Student: The target is an N-acetyltransferase family protein from a Chloroflexota bacterium: MPAKLTSRLAEVSDAPVIAIIYNEGIEDRVATFETELRTAEAIAEQLQARAATHPATVVERDGRVVGFAWTGEYRPRRAYAGVGEVSVYVARVARGQGVGRLALAVLIDAAEARGFWKLVSRIFPENVASRRLCAGLGFREVGVYRRHGRLDGTWKDCVIVERLLGSAADD

The starting nanobody, numbered sequentially along its chain, is: QVQLVESGGGLVQPRGSLRLSCAASGFTVSDFNMSWYRQAPGKEREMVSTIGQVSGLTNYSDSVKGRFTISRDNAKNTVYLHMNSLKPEDTAVYYCNAKRGSRNPWGQGTQVTVSS

Here is the predicted structure of the unmutated complex.
């Protein structure tokens, strides 16, 4: 029987498992410029700071959190208040099973409910899984920022993706 | 233009069941976040259930969780609320709501009365 996936908004108590999943992504070097592992305490602080404004979602498989998506602040300017930057992470043991798609789909619904009008993300070009995930959920690849940052001393390009929400999508 | 029409309300005995329907015209239900709300006499309108546009994920207020089920039939452009184990406290006018950006149409409501 296929495993049943469920999803909900993340809670501060999810921080230990989110940290584990996030740190797998850091170690894999395909999803983030971050190189230092995050503690559960740092994740809890981030979840608490964002709870009122920038949603995060978790996906459970058999009652265990196996993936998450979250929204970060794009920029602190009033003009960009409704633009959120999103990221999706899936535990190594749960990849390829629709976890990331569900996490991001629920995050999109939550972001629209909170009044966001656009979600954006930066994706390493070789992270084909994330690019396909975003495309399947209606994100558009806008372009590539060349040599946007460094990871382990190497220049990295970033594919920029966007999805319009709410009133920005009505026209 | 856009319209939501609820139906299926009525008088029912406690522990009975009803299915409410919300037929949409002028837009496609799968493009909107769809919700059921209710308003009892003298009370504020409250959320009962939602179904997410992108995720299809359903949510329920604590007072109805386990008893009510929201579903969406895209072929009929209709959203349902299956209500089981009805209680007198469920007596209210039930409203269908769709939301996408600034578009936020409401239906006219359908009365559900659970006899005491």
């Amino acid at each position: 029987m296929p495993a049943k996936l469920t999803s909900r908004l993340a809670e501060v108590s999810d921080a230990p498992v989110i940290a584990i999943i996030y740190n797998e992504g850091i170690e894999d070097r395909v999803a983030t410029f971050e190189t230092e592992l995050r503690t559960a305490e740092a994740i809890a602080e981030q979840l608490q700071a964002r709870a009122a404004t920038h949603p995060a979602t978790v996906v459970e498989r058999d009652g265990r959190v196996v993936g998450f998506a979250w929204t970060g602040e794009y920029r602190p300017r009033r003009a960009y208040a409704g633009v959120g930057e999103v990221s999706v992470y899936v535990a190594r043991v749960a990849r390829g099973q629709g976890v990331g798609r569900l996490a991001l789909a629920v995050l999109i619904d939550a972001a629209e409910a909170r009044g966001f009008w656009k979600l954006v993300s930066r994706i390493f070009p070789e992270n084909v899984a994330s690019r396909r995930l975003c495309a399947g959920l209606g994100f558009r690849e806008v372009g590539v920022y060349r040599r946007h940052g460094r990871l382990d001393g190497t220049w990295k390009d970033c594919v920029i993706v966007e999805r319009l929400l709410g009133s920005a999508a009505d026209d | 233009q856009v319209q939501l029409v609820e139906s299926g309300g009525g008088l029912v005995q406690p522990r009975g069941s009803l299915r409410l329907s919300c037929a949409a015209s002028g837009f496609t239900v799968s493009d909107f976040n769809m919700s059921w709300y209710r308003q009892a006499p003298g009370k504020e309108r409250e959320m009962v259930s939602t179904i997410g546009q992108v995720s299809g994920l359903t949510n329920y207020s604590d007072s109805v969780k386990g008893r009510f089920t929201i579903s969406r039939d895209n072929a009929k452009n209709t959203v349902y609320l299956h209500m089981n184990s009805l209680k007198p406290e469920d007596t209210a006018v039930y409203y269908c709501n769709a939301k996408r950006g600034s578009r936020n149409p409401w239906g006219q409501g359908t009365q559900v009365t659970v006899s005491s």

Tutor: All structures and binding outcomes here are computational predictions, and none has been measured.

Student: What does Q53I+V54I in the binder's CDR2 do?

Tutor: Predicted binding is sharply reduced. Both original residues hydrogen-bond through the backbone to the target's helical D109, and V54 also packs against target A105, I108 and D109. The edited binder has no reliable pose. Two branched isoleucines may fit this stretch poorly, but their effects cannot be separated.

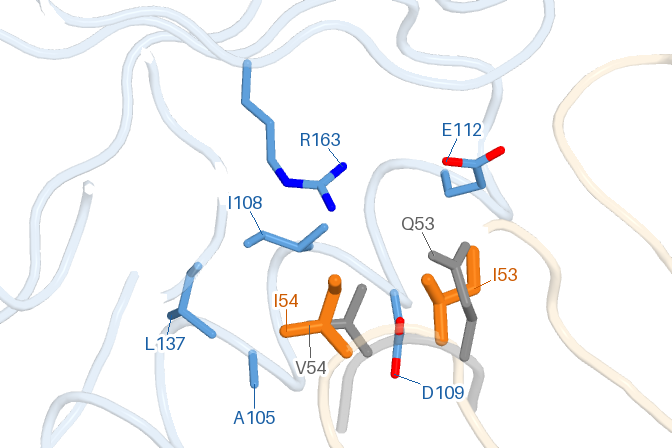
Binder edits Q53I+V54I near target A105, I108 and D109, with old side chains gray, new ones orange and target residues blue. In every panel, a dashed line is a polar contact in that particular model; a bond that most other predictions lack is treated as absent in the text.

Student: And Q53S+G101Q?

Tutor: Computed binding goes up, making this the reference. S53 gives up the backbone bond and only grazes target D109. In CDR3, Q101 keeps glycine's backbone bond to target E112, adds hydrogen bonds to the backbones of target E112 and F116, and packs against E112 and G166. Glutamine's long polar side chain plausibly helps, though the edits arrive together.

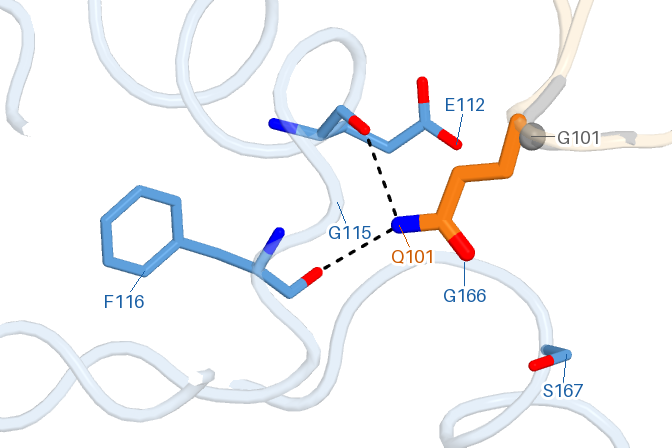
G101Q near target E112, F116 and G166, with the old binder overlaid on the new pose.

Student: What happens with S53N+S55M?

Tutor: Computed binding falls steeply, and no convincing pose remains. Binder S53 contributes little contact, but S55 sits against target A105 and V106 and bonds to D109 through both backbone and side chain. Methionine lacks the hydroxyl and may be too long here, although N53 could also be responsible.

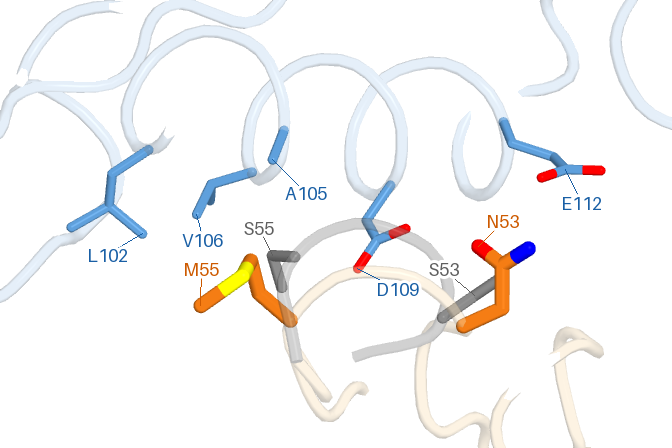
S53N+S55M near target A105, V106 and D109.

Student: How about N33T+G52F?

Tutor: Predicted binding is improved, and both edits enter the reference. In CDR1, N33 brushes target D109 and E112, whereas T33 has no lasting contact. In CDR2, F52 only skims D109, as glycine does. Elsewhere, binder V54 gains packing on D109 and R100 gains a salt bridge to E112, while Q101 loses its backbone bond to E112. The benefit may therefore be indirect, through how the loops sit.

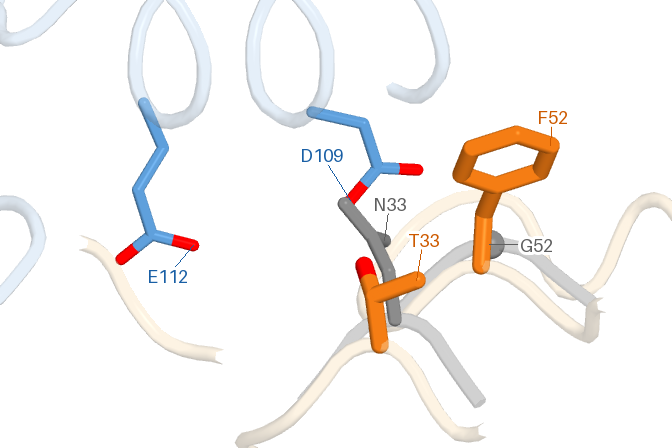
N33T+G52F near target D109 and E112.

Student: What about V54N+R100K+Q101H?

Tutor: This is predicted to diminish binding greatly, leaving no dependable pose. Binder V54 becomes polar beside the target's nonpolar A105 and I108. R100, which forms salt bridges with target E112 and D170, becomes a lysine that keeps the charge but offers fewer hydrogen-bond donors. Histidine may not reach the target backbone as Q101 does. Any of these could matter.

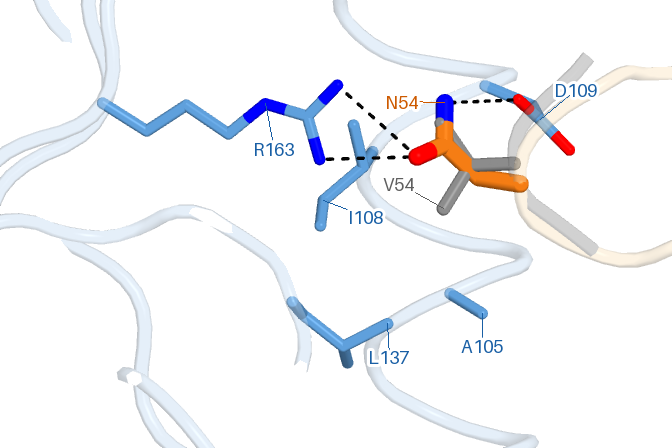
V54N near target A105, I108 and D109.

Student: What comes of T28A+N104E?

Tutor: Predicted binding is essentially unchanged, so the reference stands. Neither binder position, 28 in CDR1 or 104 in CDR3, holds a steady contact before or after, which probably explains the tolerance.

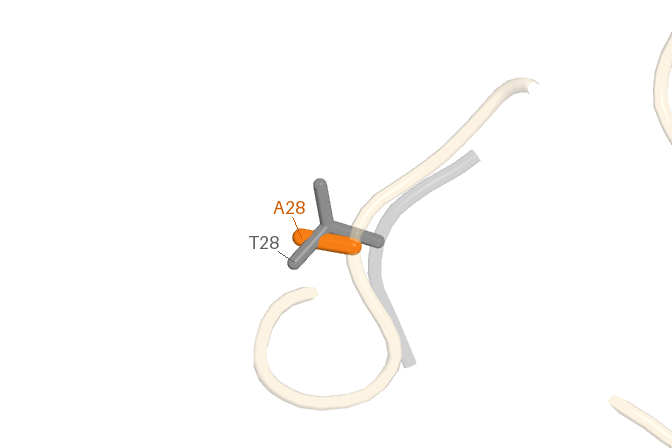
T28A, with no target residue close enough to draw.

Student: And V54I+L57A in CDR2?

Tutor: Computed binding goes far down, with no trustworthy pose. Binder L57 lies against target L102 and V106, and alanine is probably too short to cover that hydrophobic patch. Isoleucine also adds a carbon where V54 meets target A105 and I108, possibly crowding them.

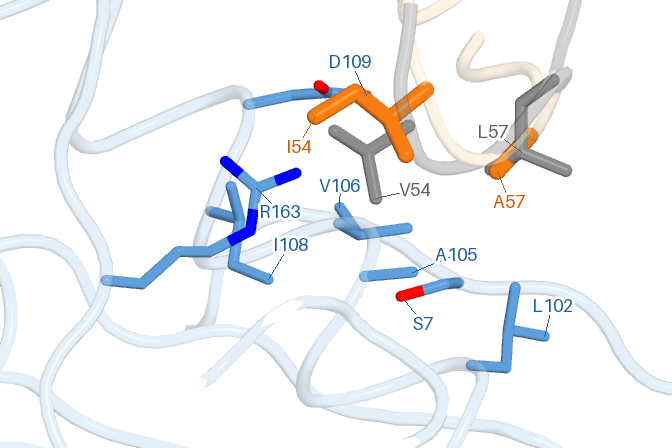
V54I+L57A near target L102, A105, V106 and I108.

Student: How does V54S+R103K fare?

Tutor: Predicted binding is strongly reduced, and the binder cannot be placed with confidence. Serine offers less nonpolar surface than V54 for target A105 and I108. In CDR3, R103 forms a salt bridge with target D170, which lysine might not reproduce despite its charge.

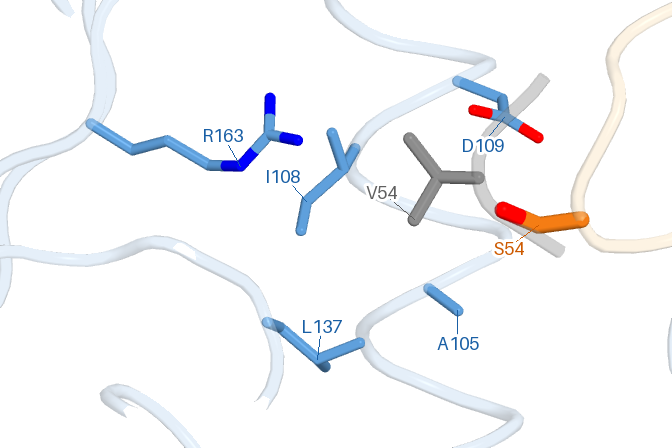
V54S near target A105, I108 and D109.

Student: What does F52R+R103S do?

Tutor: It is predicted to diminish binding severely, again without a credible pose. Serine cannot make binder R103's salt bridge to target D170. Arginine might seem suited to target D109, which F52 touches lightly, but nothing suggests that such a pairing compensates.

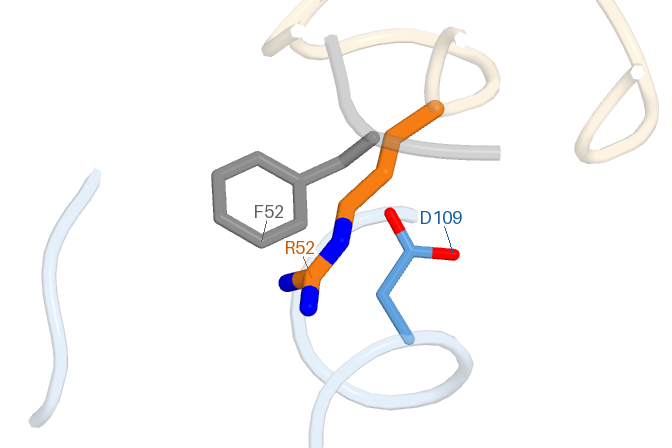
F52R near target D109.

Student: And F52A+Q101G?

Tutor: Computed binding drops a long way. Binder A52 grazes target D109 much as F52 does. G101, however, has no steady contact, whereas Q101 bonds to the backbones of target E112, F116 and S167 and packs against E112 and G166. That is the visible loss, but removing the ring at 52 may also matter in ways the contacts do not show.

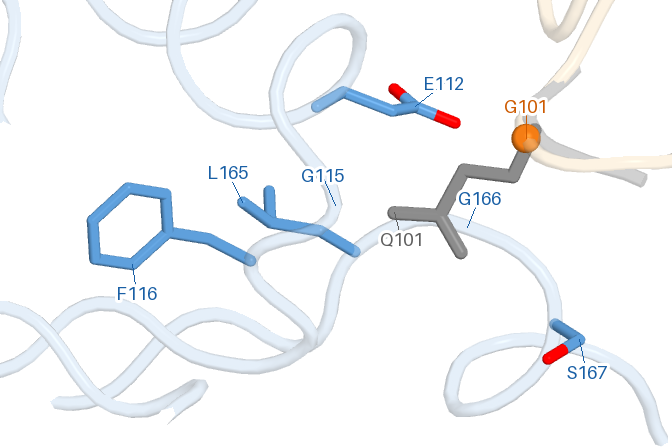
Q101G near target E112, F116, G166 and S167.

Student: What about F52A+S53Q+Q101G?

Tutor: Predicted binding is again heavily reduced against the reference. Binder A52 now packs on target D109, but Q53 only brushes D109, E112 and R163, and G101 merely skims E112, G166 and S167. Binder R100 also loses its salt bridge to E112. These light contacts apparently cannot replace glutamine's bonds at 101.

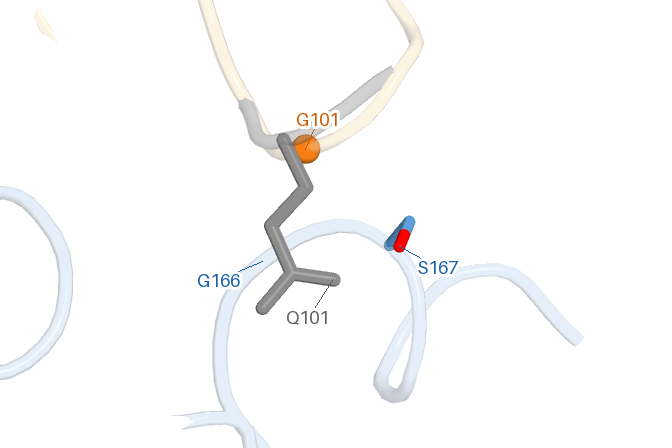
Q101G near target G166 and S167, with the old binder overlaid on the new pose.

Student: What happens with T28A+S55I+Q101G?

Tutor: This is predicted to boost binding, and it becomes the reference. Binder A28 still has no steady contact. I55 loses serine's side-chain bond to target D109 but keeps the backbone bond, and packs against L102, A105, V106 and D109. G101 trades glutamine's contacts for a backbone-to-backbone bond with target G166.

The pose also shifts. Binder T33 now bonds to target E112, and F52 packs on D109 and E112. Binder L57 leaves target V106, and R100 loses its E112 salt bridge and G166 packing.

Student: How does that compare with the other designs containing Q101G?

Tutor: Those also remove F52, while this one keeps it and adds I55, so glycine's effect seems to depend on its surroundings. Isoleucine suits the nonpolar helix face and is a plausible contributor, but no design isolates it.

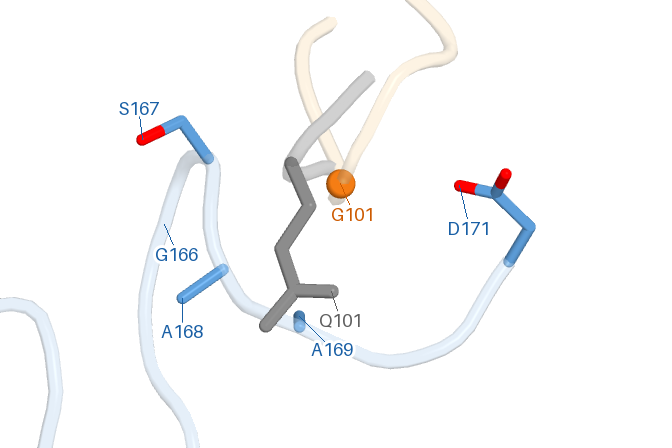
Q101G near target G166, S167 and D171, with the old binder overlaid on the new pose.

Student: And I55D+S102D?

Tutor: Computed binding plunges, and no reliable pose survives. Aspartate replaces binder I55 on a hydrophobic patch beside the target's acidic D109. Another replaces CDR3's S102, which bonds to target D171 through backbone and side chain. Both edits bring like charges together, so repulsion is a likely cause.

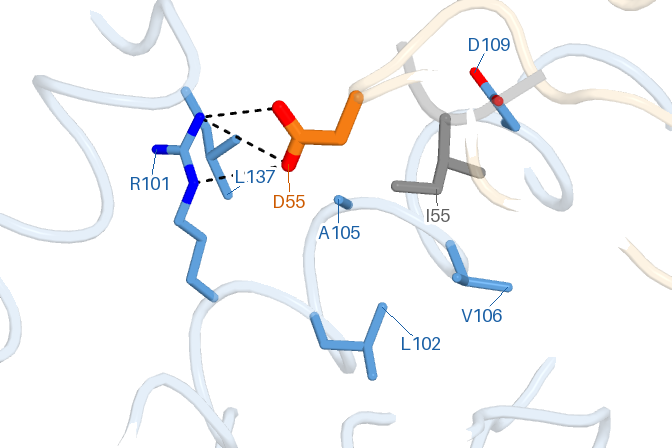
I55D near target L102, A105, V106 and D109.

Student: What is the effect of T33S+L57T?

Tutor: Predicted binding is reduced, so the reference stays. Binder S33 preserves the hydrogen bond to target E112. T57 keeps leucine's backbone bond and packing with target D109 and adds a hydrogen bond there, but loses packing on A110. Binder I55 also loses contact with target L102. The extra polar bond seems not to repay the lost nonpolar contact.

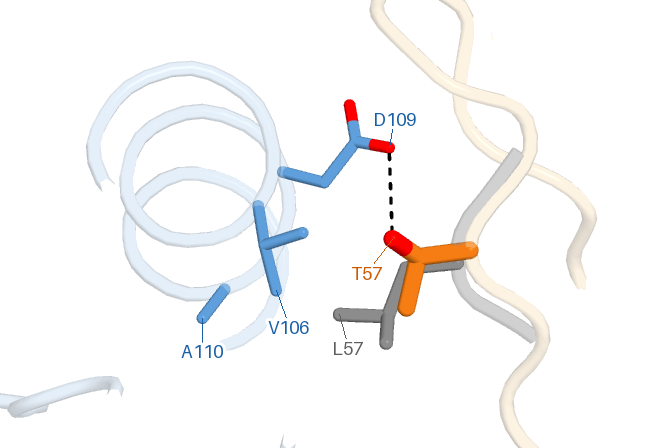
L57T near target V106, D109 and A110.

Student: How about R100Y+G101F in CDR3?

Tutor: Computed binding goes down drastically, without a convincing pose. In the reference, binder R100 bonds to the backbone of target D170, and G101 pairs with the backbone of G166. Two aromatic rings may crowd this close approach, and tyrosine removes a positive charge beside the target's acidic tail.

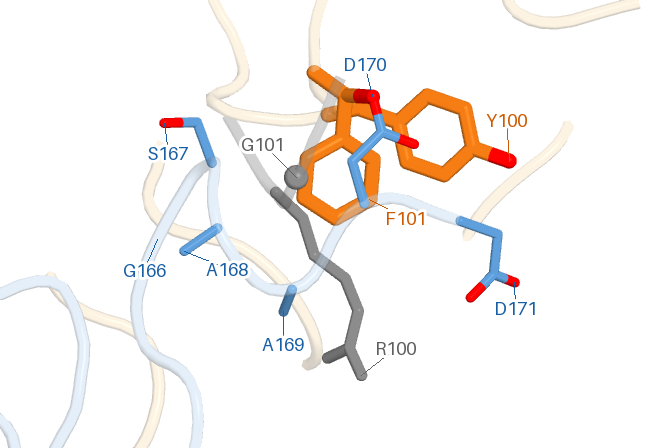
R100Y+G101F near the target's tail, G166 to D171.

Student: Which design is best overall?

Tutor: The one from T28A+S55I+Q101G, with a confidently modelled interface and predicted binding much improved over the start. It carries T28A+N33T+G52F+Q53S+S55I, with glycine restored at 101: QVQLVESGGGLVQPRGSLRLSCAASGFAVSDFTMSWYRQAPGKEREMVSTIFSVIGLTNYSDSVKGRFTISRDNAKNTVYLHMNSLKPEDTAVYYCNAKRGSRNPWGQGTQVTVSS

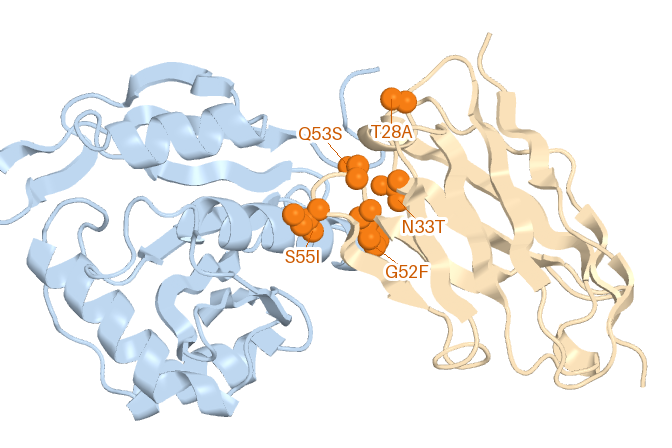
The final complex, with the target pale blue, the binder pale orange and side chains that differ from the start as orange spheres.

Student: So what does this target want from a binder?

Tutor: The predictions favor nonpolar CDR2 side chains against the target helix: F52 on D109, E112 and A113, V54 on A105 and I108, I55 on L102, A105 and V106, and L57 on D109 and A110. Target D109 is the hub, bonding to the binder's backbone from 54 through 57, while the hydroxyl of binder T33 serves target E112.

Along the target's tail, they favor a largely polar, positively charged CDR3. Binder K99 rests on target S167, R100 and G101 bond to the backbones of D170 and G166, and S102 and R103 meet D171.

They disfavor acidic residues at binder positions 55 and 102, aromatic rings at 100 and 101, and smaller residues at 57. Every design replacing V54, F52, R100 or R103 also has much lower predicted binding. Each of these warnings rests on combined edits, so the blame on any single position remains an inference.